Reading mutations in an antibody against a Nif11 domain protein

A phenylalanine on a helix of the target, a Nif11 domain-containing protein from Halieaceae, is touched by both variable domains of the starting antibody. The site around it mixes hydrophobic and acidic side chains. Every structure and binding outcome here is a computed prediction, not a measurement.

Target: MVNTLLREIELRLDALFAQLAEGFDAPPAQRLRLEGLLEAAALLGIATQAELEAVLTERYCAAFSCSPAEDFGAQWQRLFPFPQIPAMQRRAPVVPSTSDDL

Starting antibody Fv: VH: QVQLVESGGGVVRPGRSLRLSCAASGFELRRDSMNWVRQAPGKGLEWVAYIKAGSSEKYYRDSVKGRFTISRDDSKNTLYLQMNSLRTEDTAVYYCARIKPLPGFTEVGTGIFDVWGLGTTVTVSS VL: DIVMTQSPLSLSVTPGEPASISCRSSQSLLYYNGFSYLDWYLQKPGHSPQLLIYLADLQFSGVPDRFSGSGSGTEYTLKISRVEAEDVGVYYCMQSLQFPYTFGQGTKLEIK

A model of the two together, with the target as the first chain:
Amino acid sequence: MVNTLLREIELRLDALFAQLAEGFDAPPAQRLRLEGLLEAAALLGIATQAELEAVLTERYCAAFSCSPAEDFGAQWQRLFPFPQIPAMQRRAPVVPSTSDDL
Amino acid sequence: QVQLVESGGGVVRPGRSLRLSCAASGFELRRDSMNWVRQAPGKGLEWVAYIKAGSSEKYYRDSVKGRFTISRDDSKNTLYLQMNSLRTEDTAVYYCARIKPLPGFTEVGTGIFDVWGLGTTVTVSS
Amino acid sequence: DIVMTQSPLSLSVTPGEPASISCRSSQSLLYYNGFSYLDWYLQKPGHSPQLLIYLADLQFSGVPDRFSGSGSGTEYTLKISRVEAEDVGVYYCMQSLQFPYTFGQGTKLEIK
Repeated sequence: MVNTLLREIELRLDALFAQLAEGFDAPPAQRLRLEGLLEAAALLGIATQAELEAVLTERYCAAFSCSPAEDFGAQWQRLFPFPQIPAMQRRAPVVPSTSDDL
Repeated sequence: QVQLVESGGGVVRPGRSLRLSCAASGFELRRDSMNWVRQAPGKGLEWVAYIKAGSSEKYYRDSVKGRFTISRDDSKNTLYLQMNSLRTEDTAVYYCARIKPLPGFTEVGTGIFDVWGLGTTVTVSS
Repeated sequence: DIVMTQSPLSLSVTPGEPASISCRSSQSLLYYNGFSYLDWYLQKPGHSPQLLIYLADLQFSGVPDRFSGSGSGTEYTLKISRVEAEDVGVYYCMQSLQFPYTFGQGTKLEIK
């Protein structure tokens, strides 16, 4: 039986990576929704963490012709849309210091 | 083979102009944000300019703002630095560097400098 | 501008011994997403810089395991567990939190 959640995760990974491969930024809402689907798959026991990493690796390679580990190193999972506990209590300022206001 | 090769350096007098080029091969320049970083003789690294993928956003260090212009021609897969009103303190090796974007990060300038060019030397002297 | 201060500025190490380089920023590099925007580069003699560590503690692809990064906020450390002859060069920390990107002064590592 083909799992609809895993198929949807693959489709959304492909969409995300296609945008990144074309030089576009990843919209925050798109990333957060994908992270939620990955979390649901793990909570429901539909896929293990290792299986989700394999799917992510496969879709990344399809888009970029290399593995995430080749591009980012052995800890690449820390960068990808897996659920994490962000440090949301404080935000460091992001101030354009040399921006031209044209 | 991902590679960046700078050219256009030389010896010029103060007040003159130079245009540096950075030819990219093994990847499409249009998809990546790019930087110029320089290194004066015997000194450390100094960031000069940034251009975002899609080319509408540019940032400069204060000492070059108004004199230098970063640009790119994606059809030629080439990054440029137009340097006007050159000063002796602009003497340096100039590197171009690619920012590899980090998936899921949306902040301007986020990413890793994963590829650096070979460098081209600019000498500004009387 | 965020000022990046490295120490020591020069380091002489016997092969096989550990080395540690510190980098301090004039303001926190920790962002609300939980990452510290601090990278480490090595410039070997006669070469362009190469990335070693990014986001404070993530080892870049192809970098030997003997290189590690740590720290958060305003204080960061690069460690080399066992220095090898190929590790000679100048090490730079750089903040990528905001423009202008700024580098530390560099730490020259030499072999005794």

Numbering is sequential along each chain. Antibody residues are marked VH or VL, and unmarked residues belong to the target. Each mutant is built on the current lead, initially the starting antibody, and its mutations carry forward only if it becomes the new lead.

Does VL p.Ser96Arg/p.Tyr101Leu compromise binding?

Prediction: It does not; it strengthens it, and this mutant becomes the current lead. Neither CDR-L3 position holds a lasting contact with the target, before or after. The pose shifts, however: VH Ala53 meets Gly23, VH Val108 meets Leu20, and VH Thr106 forms a backbone-to-backbone hydrogen bond with Ala26, while VH Tyr59 leaves Pro96. The pair probably acts indirectly, by repositioning neighbouring loops.

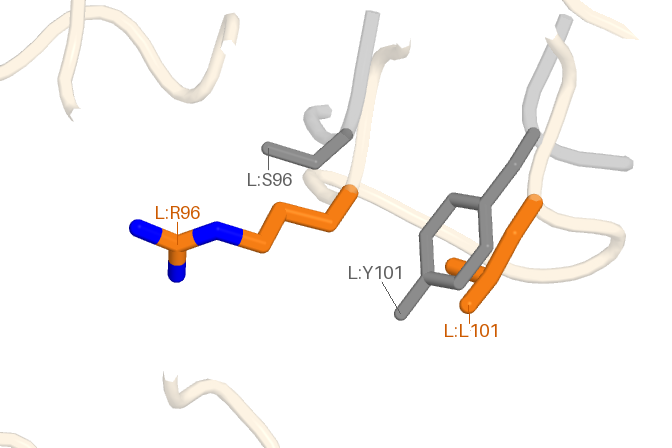
VL p.Ser96Arg/p.Tyr101Leu, with old side chains gray and new ones orange; target residues, blue in close-ups, are too distant to appear. These views use one predicted model apiece and draw its polar contacts as dashes; the discussion ignores those that don't recur across predictions.

Compare VH p.Lys52Tyr/p.Lys100Asn with the current lead: which binds more tightly?

Prediction: The current lead, by far. Its VH Lys52, in CDR-H2, forms a salt bridge with Asp25, while VH Lys100, in CDR-H3, pairs with Asp71 and lies against Phe72. The mutant has no reliable pose. Losing both charge pairs is a likely cause, though their separate shares are unknown.

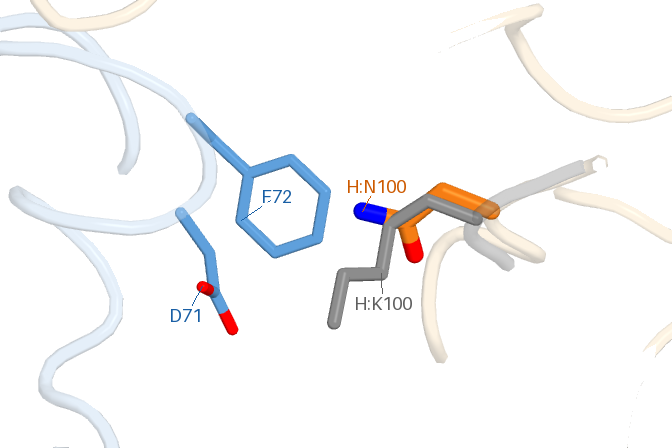
VH p.Lys100Asn, overlaid on the earlier pose beside Asp71 and Phe72.

Is there reason to worry that VH p.Leu102Val/p.Thr106Leu harms binding?

Prediction: Yes, binding is expected to worsen. In CDR-H3, VH Leu102 touches both Phe72 and Leu79, but the shorter valine reaches only Leu79. Leucine at VH 106 keeps threonine's contacts with Ala26 and target Arg31 and adds Leu20. The lost contact with the aromatic ring, or the accompanying shift in pose, may outweigh that gain.

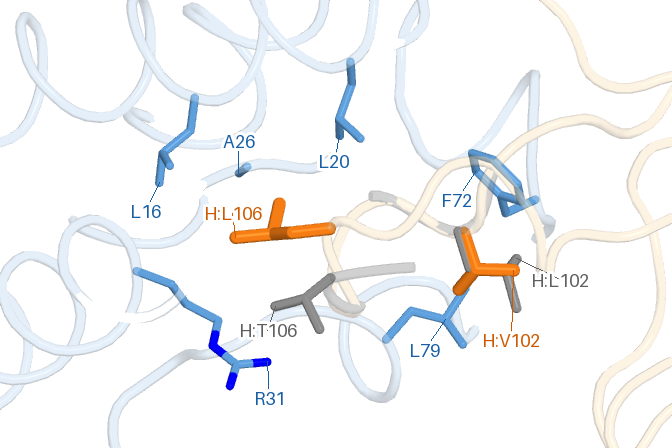
VH p.Leu102Val/p.Thr106Leu in the new pose, with target Leu20, Ala26, Arg31, Phe72 and Leu79.

Does VH p.Lys100Ser/p.Phe105Leu raise, lower or preserve binding?

Prediction: It lowers it sharply, and no dependable pose emerges. Serine cannot reproduce the salt bridge from VH Lys100 to Asp71, and offers little surface to Phe72. VH Phe105 only grazes the target in the lead, so the lysine is the more obvious suspect, but the ring could also help shape CDR-H3.

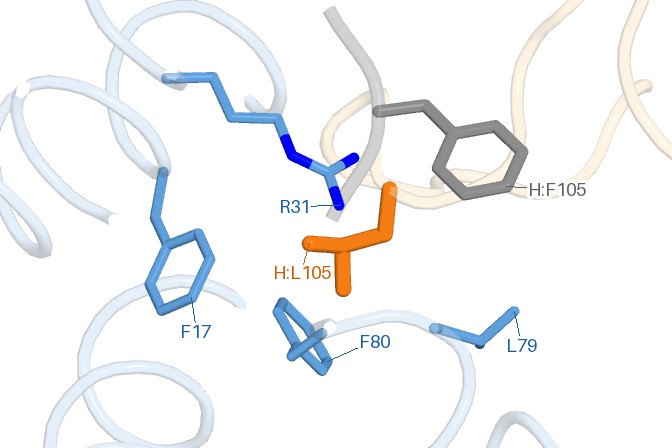
VH p.Phe105Leu, overlaid on the earlier pose among target Phe17, Arg31, Leu79 and Phe80.

Would VH p.Gly104Ile/p.Val108Tyr bind more weakly than the current lead, or more strongly?

Prediction: More weakly, most likely. Isoleucine at VH 104 gains Leu79 but gives up glycine's backbone hydrogen bond to target Arg31. VH Val108 fits against Leu20, Gly23 and Phe24, its backbone bonding to Asp25, whereas tyrosine finds no stable partner. The bond between VH Thr106 and Ala26 also goes, suggesting that the added bulk unseats CDR-H3.

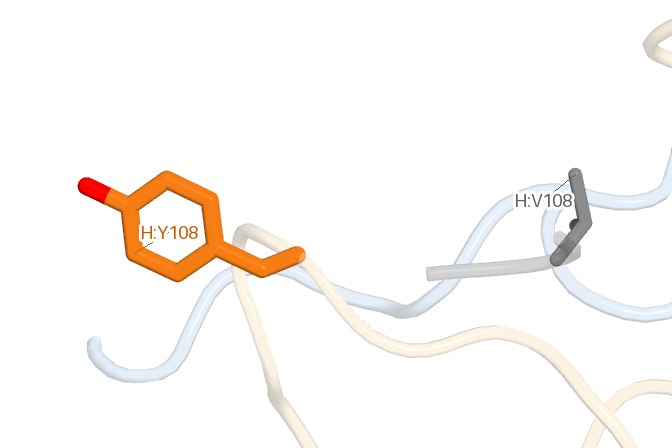
VH p.Val108Tyr in the new pose, with no target residue near enough to draw.

Is VH p.Glu107Ala/p.Gly109Ala with VL p.Leu58Phe bad news for binding?

Prediction: Yes, binding suffers badly. Both VH positions only brush Asp25 in the lead. In CDR-L2, phenylalanine keeps leucine's contacts with Gln75 and Arg78 and adds Leu79. These local changes explain little, but the pose moves: VH Leu102 leaves Leu79, VH Pro103 leaves Tyr60, and VH Thr106 loses its bond to Ala26. Displacement of CDR-H3 may be the cost.

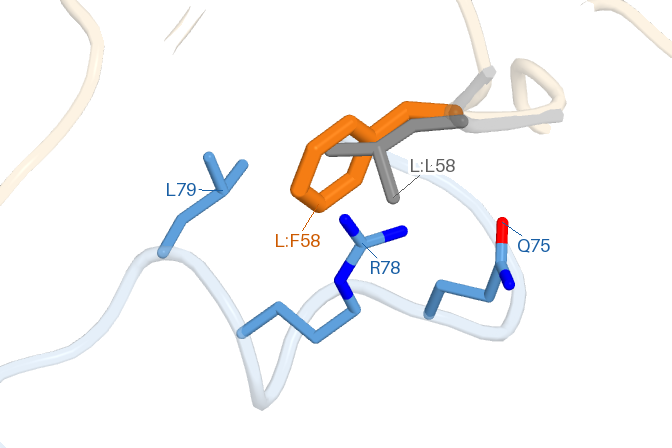
VL p.Leu58Phe in the new pose, beside Gln75, Arg78 and Leu79.

Does VH p.Arg31Asp/p.Leu102Met/p.Gly104Trp compromise binding?

Prediction: Yes, binding is compromised. Methionine retains leucine's contacts, and tryptophan reaches a broad patch including Leu13, Leu16, Leu34 and Phe80, with a hydrogen bond to Glu35. In CDR-H1, however, aspartate replaces the salt bridge from VH Arg31 to Glu22 with a like charge, and VH Arg30 loses its bridge to Glu22 too. The new packing apparently cannot offset these losses and a shifted pose.

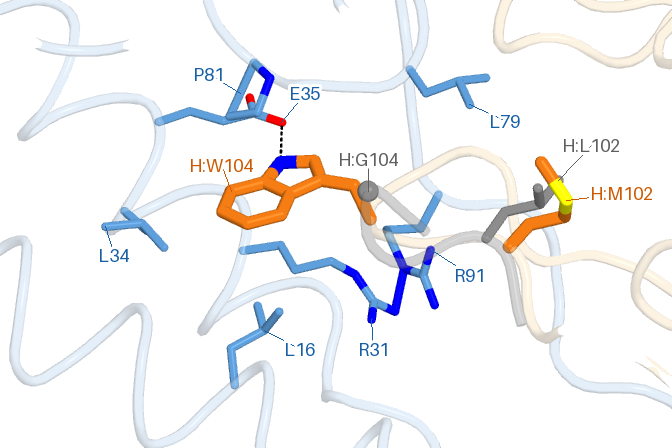
VH p.Leu102Met/p.Gly104Trp in the new pose, with target Leu16, Arg31, Leu34, Glu35, Leu79 and Pro81.

Which binds more tightly, VH p.Thr106Met/p.Glu107Lys or the current lead?

Prediction: The current lead does. Methionine abandons threonine's backbone bond to Ala26 and its contact with target Arg31, merely skimming Ile85. Lysine trades glutamate's faint contact with Asp25 for packing and a hydrogen bond at Leu20, but VH Val108 loses Leu20. VH Leu102 and VH Pro103 also lose contacts, so the loop seems to give up more than it gains.

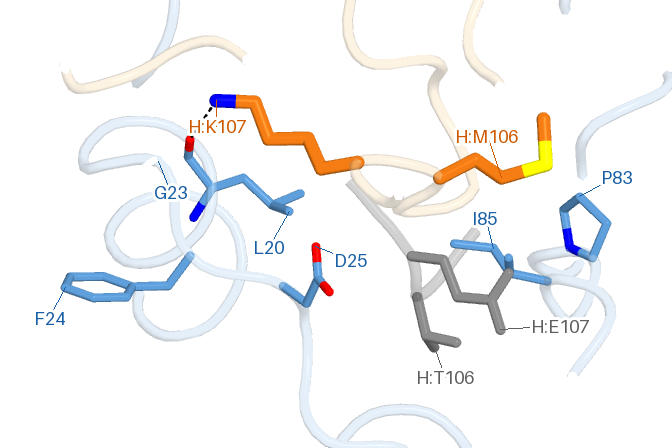
VH p.Thr106Met/p.Glu107Lys in the new pose, with Leu20, Gly23, Phe24, Asp25 and Ile85.

Should VH p.Gly54Arg raise concern about binding?

Prediction: No, it should enhance it, and this mutant becomes the current lead. Glycine at this CDR-H2 position scarcely reaches Gly23 and Phe24. Arginine lies against both, forms a salt bridge with Glu22 and hydrogen-bonds to its backbone. VH Arg30 loses its own bridge to Glu22 as the pose adjusts, but a long side chain offering both packing and polar contacts appears to more than compensate.

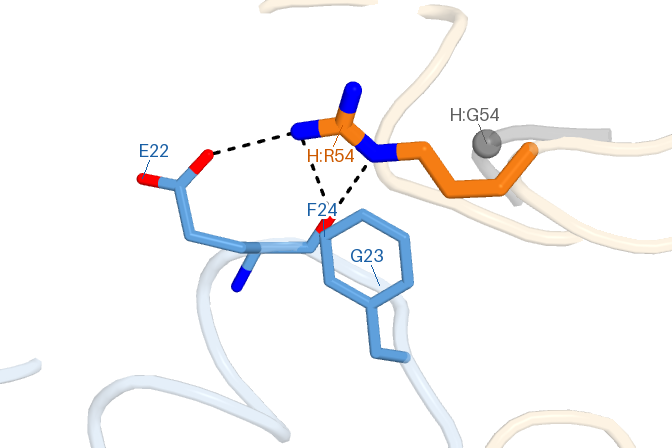
VH p.Gly54Arg beside Glu22, Gly23 and Phe24.

Does VH p.Arg54Gly with VL p.Gln59Arg/p.Arg96Ser raise, lower or preserve binding?

Prediction: It lowers it greatly. Glycine surrenders all the contacts of VH Arg54, although VH Arg30 regains Glu22. Arginine at VL 59 loses the backbone hydrogen bond to Gln75, and VL 96 stays out of contact. VH Thr106 also loses its bond to Ala26. Undoing the helpful VH arginine probably explains part of the drop.

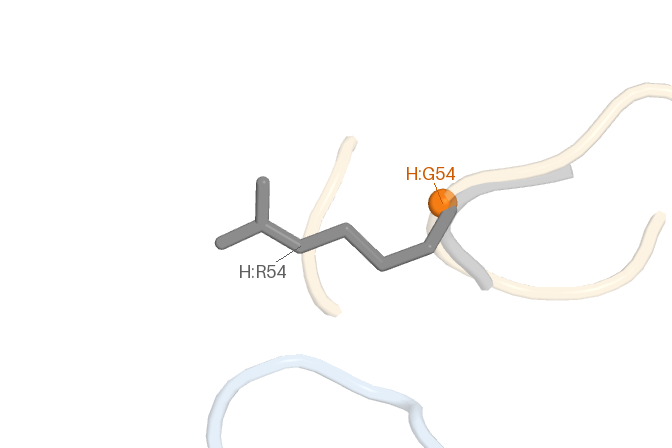
VH p.Arg54Gly in the new pose, with no target residue within drawing range.

Would VH p.Arg54Asp/p.Pro101Val with VL p.Leu58Val bind more weakly or more strongly than the current lead?

Prediction: Far more weakly, most likely. With no trustworthy pose, only the old contacts offer clues. Aspartate would put a negative charge where arginine pairs with Glu22. VH Pro101 hardly touches Phe72 but may brace CDR-H3, and valine at VL 58 has less reach toward Gln75 and Arg78.

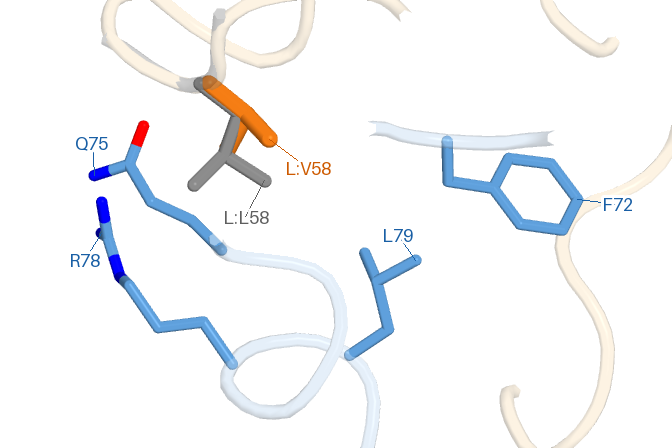
VL p.Leu58Val, overlaid on the earlier pose near Phe72, Gln75, Arg78 and Leu79.

Is VH p.Pro103Leu/p.Thr110Asn/p.Ile112Leu bad news for binding?

Prediction: No, good news: binding rises, and this mutant becomes the current lead. VH Pro103 contacts Tyr60, Phe72 and Phe80, whereas leucine settles into a wider hydrophobic pocket of Phe17, Leu56, Tyr60, Phe72, Trp76 and Leu79. VH Asn110 only brushes Ala92, and VH Leu112 touches Phe72 less than isoleucine does. The new pose also brings VH Glu107 near the like-charged Asp25. Pocket filling is the likeliest source of the gain, though it is not tested alone.

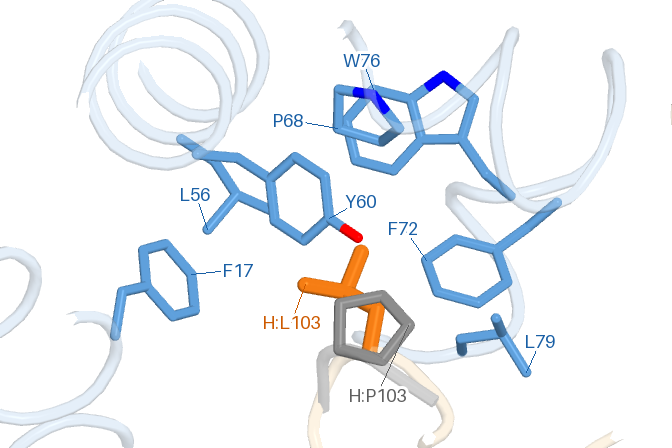
VH p.Pro103Leu in the new pose, among Phe17, Leu56, Tyr60, Phe72, Trp76 and Leu79.

Does VH p.Leu102Ile compromise binding?

Prediction: No, binding is about the same, and the current lead stays. In this lead VH Leu102 rests on Phe72; isoleucine, branching closer to the backbone, rests on Leu79 instead. VH Leu103 loses Tyr60 and Trp76, while VH Phe105 gains Leu16, Leu20 and target Arg31. The exchanges appear to cancel.

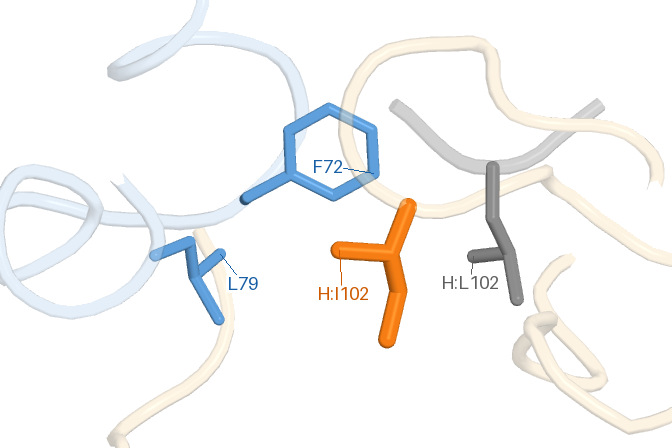
VH p.Leu102Ile beside Phe72 and Leu79.

Set VH p.Glu107Gly/p.Phe113Leu with VL p.Gln59Arg against the current lead: which binds more tightly?

Prediction: The current lead does. Glycine removes the negative charge near Asp25, which might seem helpful, but the pose shifts and VH Thr106 loses its bond to Ala26 and its contact with target Arg31. VL 59 keeps its backbone bond to Gln75, and VH 113 has no lasting target contact either way. A more flexible or less supported CDR-H3 may be responsible.

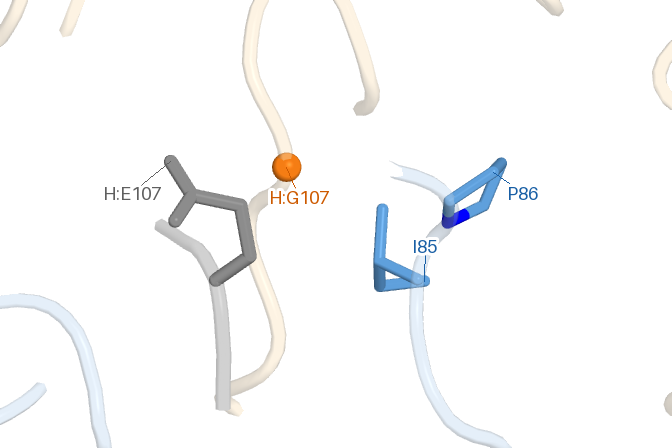
VH p.Glu107Gly in the new pose, with Ile85 and Pro86.

Is there cause to fear that VH p.Glu107Leu with VL p.Tyr32Ser damages binding?

Prediction: Yes, binding is expected to worsen. Leucine removes the like charge near Asp25 but finds no partner, and serine in CDR-L1 loses tyrosine's light touch on Ala87. VH Thr106 parts from Ala26, and VH Leu103 from Leu79. The glutamate may help position the loop in a way its contacts do not reveal.

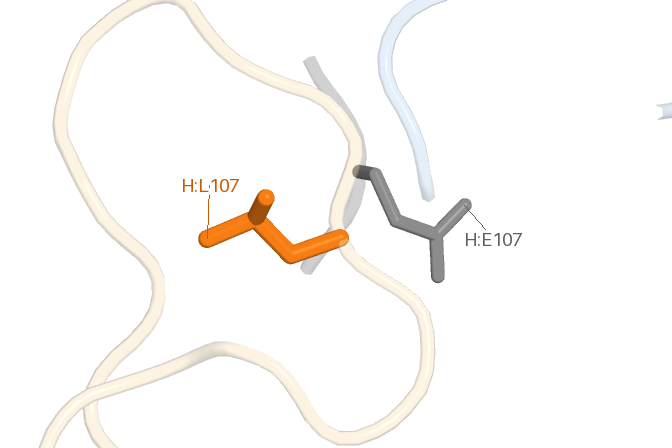
VH p.Glu107Leu in the new pose, with no target residue close enough to show.

Does VH p.Leu103Tyr raise, lower or preserve binding?

Prediction: It lowers it. Tyrosine keeps Phe72, Trp76 and Leu79 and hydrogen-bonds to the Trp76 backbone, but exchanges Phe17, Leu56 and Tyr60 for Pro81, Phe82 and Pro83. VH Thr106 comes away from Ala26 and target Arg31. This single mutation suggests that a long, rigid ring with a polar tip fits the pocket less well than leucine.

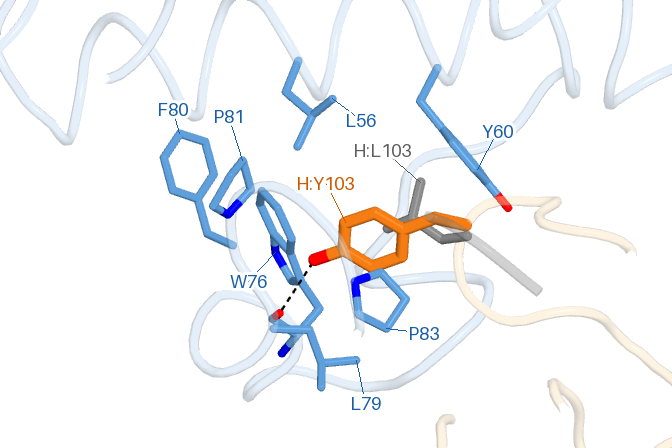
VH p.Leu103Tyr among Leu56, Tyr60, Trp76, Leu79, Pro81 and Pro83.

Would VH p.Arg54Asn/p.Asn110Thr with VL p.Tyr32Ser bind more weakly than the current lead, or more strongly?

Prediction: Probably neither; they are roughly equal, and the current lead stays. Asparagine at VH 54 lacks the salt bridge but hydrogen-bonds to the backbones of Glu22 and Gly23 and still touches Phe24, while VH Arg30 resumes pairing with Glu22. VH Thr110 gains Ile85, VL Ser32 is out of contact, and VH Thr106 leaves Ala26. A charge at VH 54 thus seems dispensable when other contacts compensate.

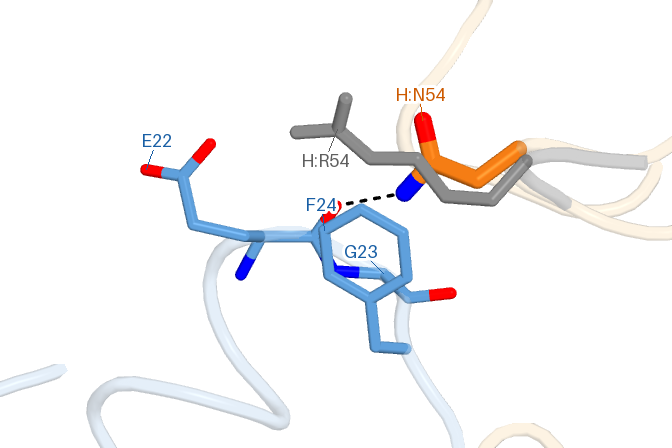
VH p.Arg54Asn in the new pose, beside Glu22, Gly23 and Phe24.

The best design overall carries VH p.Gly54Arg/p.Pro103Leu/p.Thr110Asn/p.Ile112Leu and VL p.Ser96Arg/p.Tyr101Leu. It is predicted to bind far better than the starting antibody, with a confidently modelled interface.

Final sequence: VH: QVQLVESGGGVVRPGRSLRLSCAASGFELRRDSMNWVRQAPGKGLEWVAYIKARSSEKYYRDSVKGRFTISRDDSKNTLYLQMNSLRTEDTAVYYCARIKPLLGFTEVGNGLFDVWGLGTTVTVSS VL: DIVMTQSPLSLSVTPGEPASISCRSSQSLLYYNGFSYLDWYLQKPGHSPQLLIYLADLQFSGVPDRFSGSGSGTEYTLKISRVEAEDVGVYYCMQRLQFPLTFGQGTKLEIK

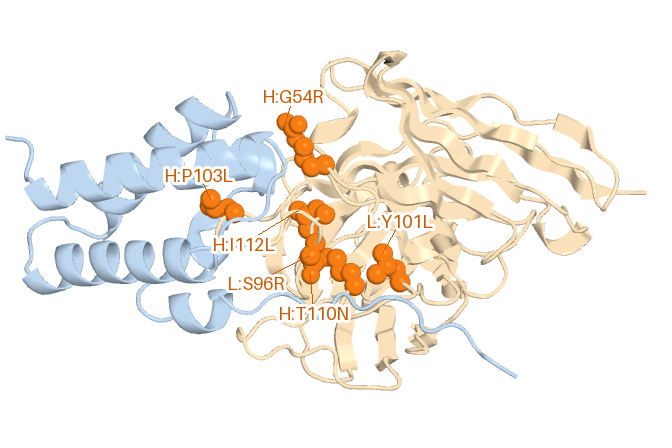
The whole final complex, with the target pale blue, the antibody pale orange and side chains that differ from the start as orange spheres.

For this target, the predictions favor a hydrophobic centre with complementary charges around it. Leucine suits the pocket at VH 103, and leucine or isoleucine serves at VH 102. Positive side chains at VH 31, 52 and 100 meet Glu22, Asp25 and Asp71 respectively, while VL Asp57 meets Arg78. The aromatic VL Tyr54 and VL Phe60 help cover Phe72. At VH 54 they favor a hydrogen-bond donor that reaches the Glu22 backbone, such as arginine or, in one combination, asparagine.

They also favor keeping the compact VH Gly104, VH Thr106 and VH Val108, whose backbones bond to target Arg31, Ala26 and Asp25, along with the indirectly helpful pair VL Arg96 and VL Leu101. They argue against tyrosine at VH 103 and, on the evidence of combined mutations only, against removing the salt-bridging lysines, placing acids near Glu22, replacing VH Glu107 or enlarging those compact CDR-H3 residues. A larger side chain can add contacts and still lower predicted binding when the rest of the loop moves out of place.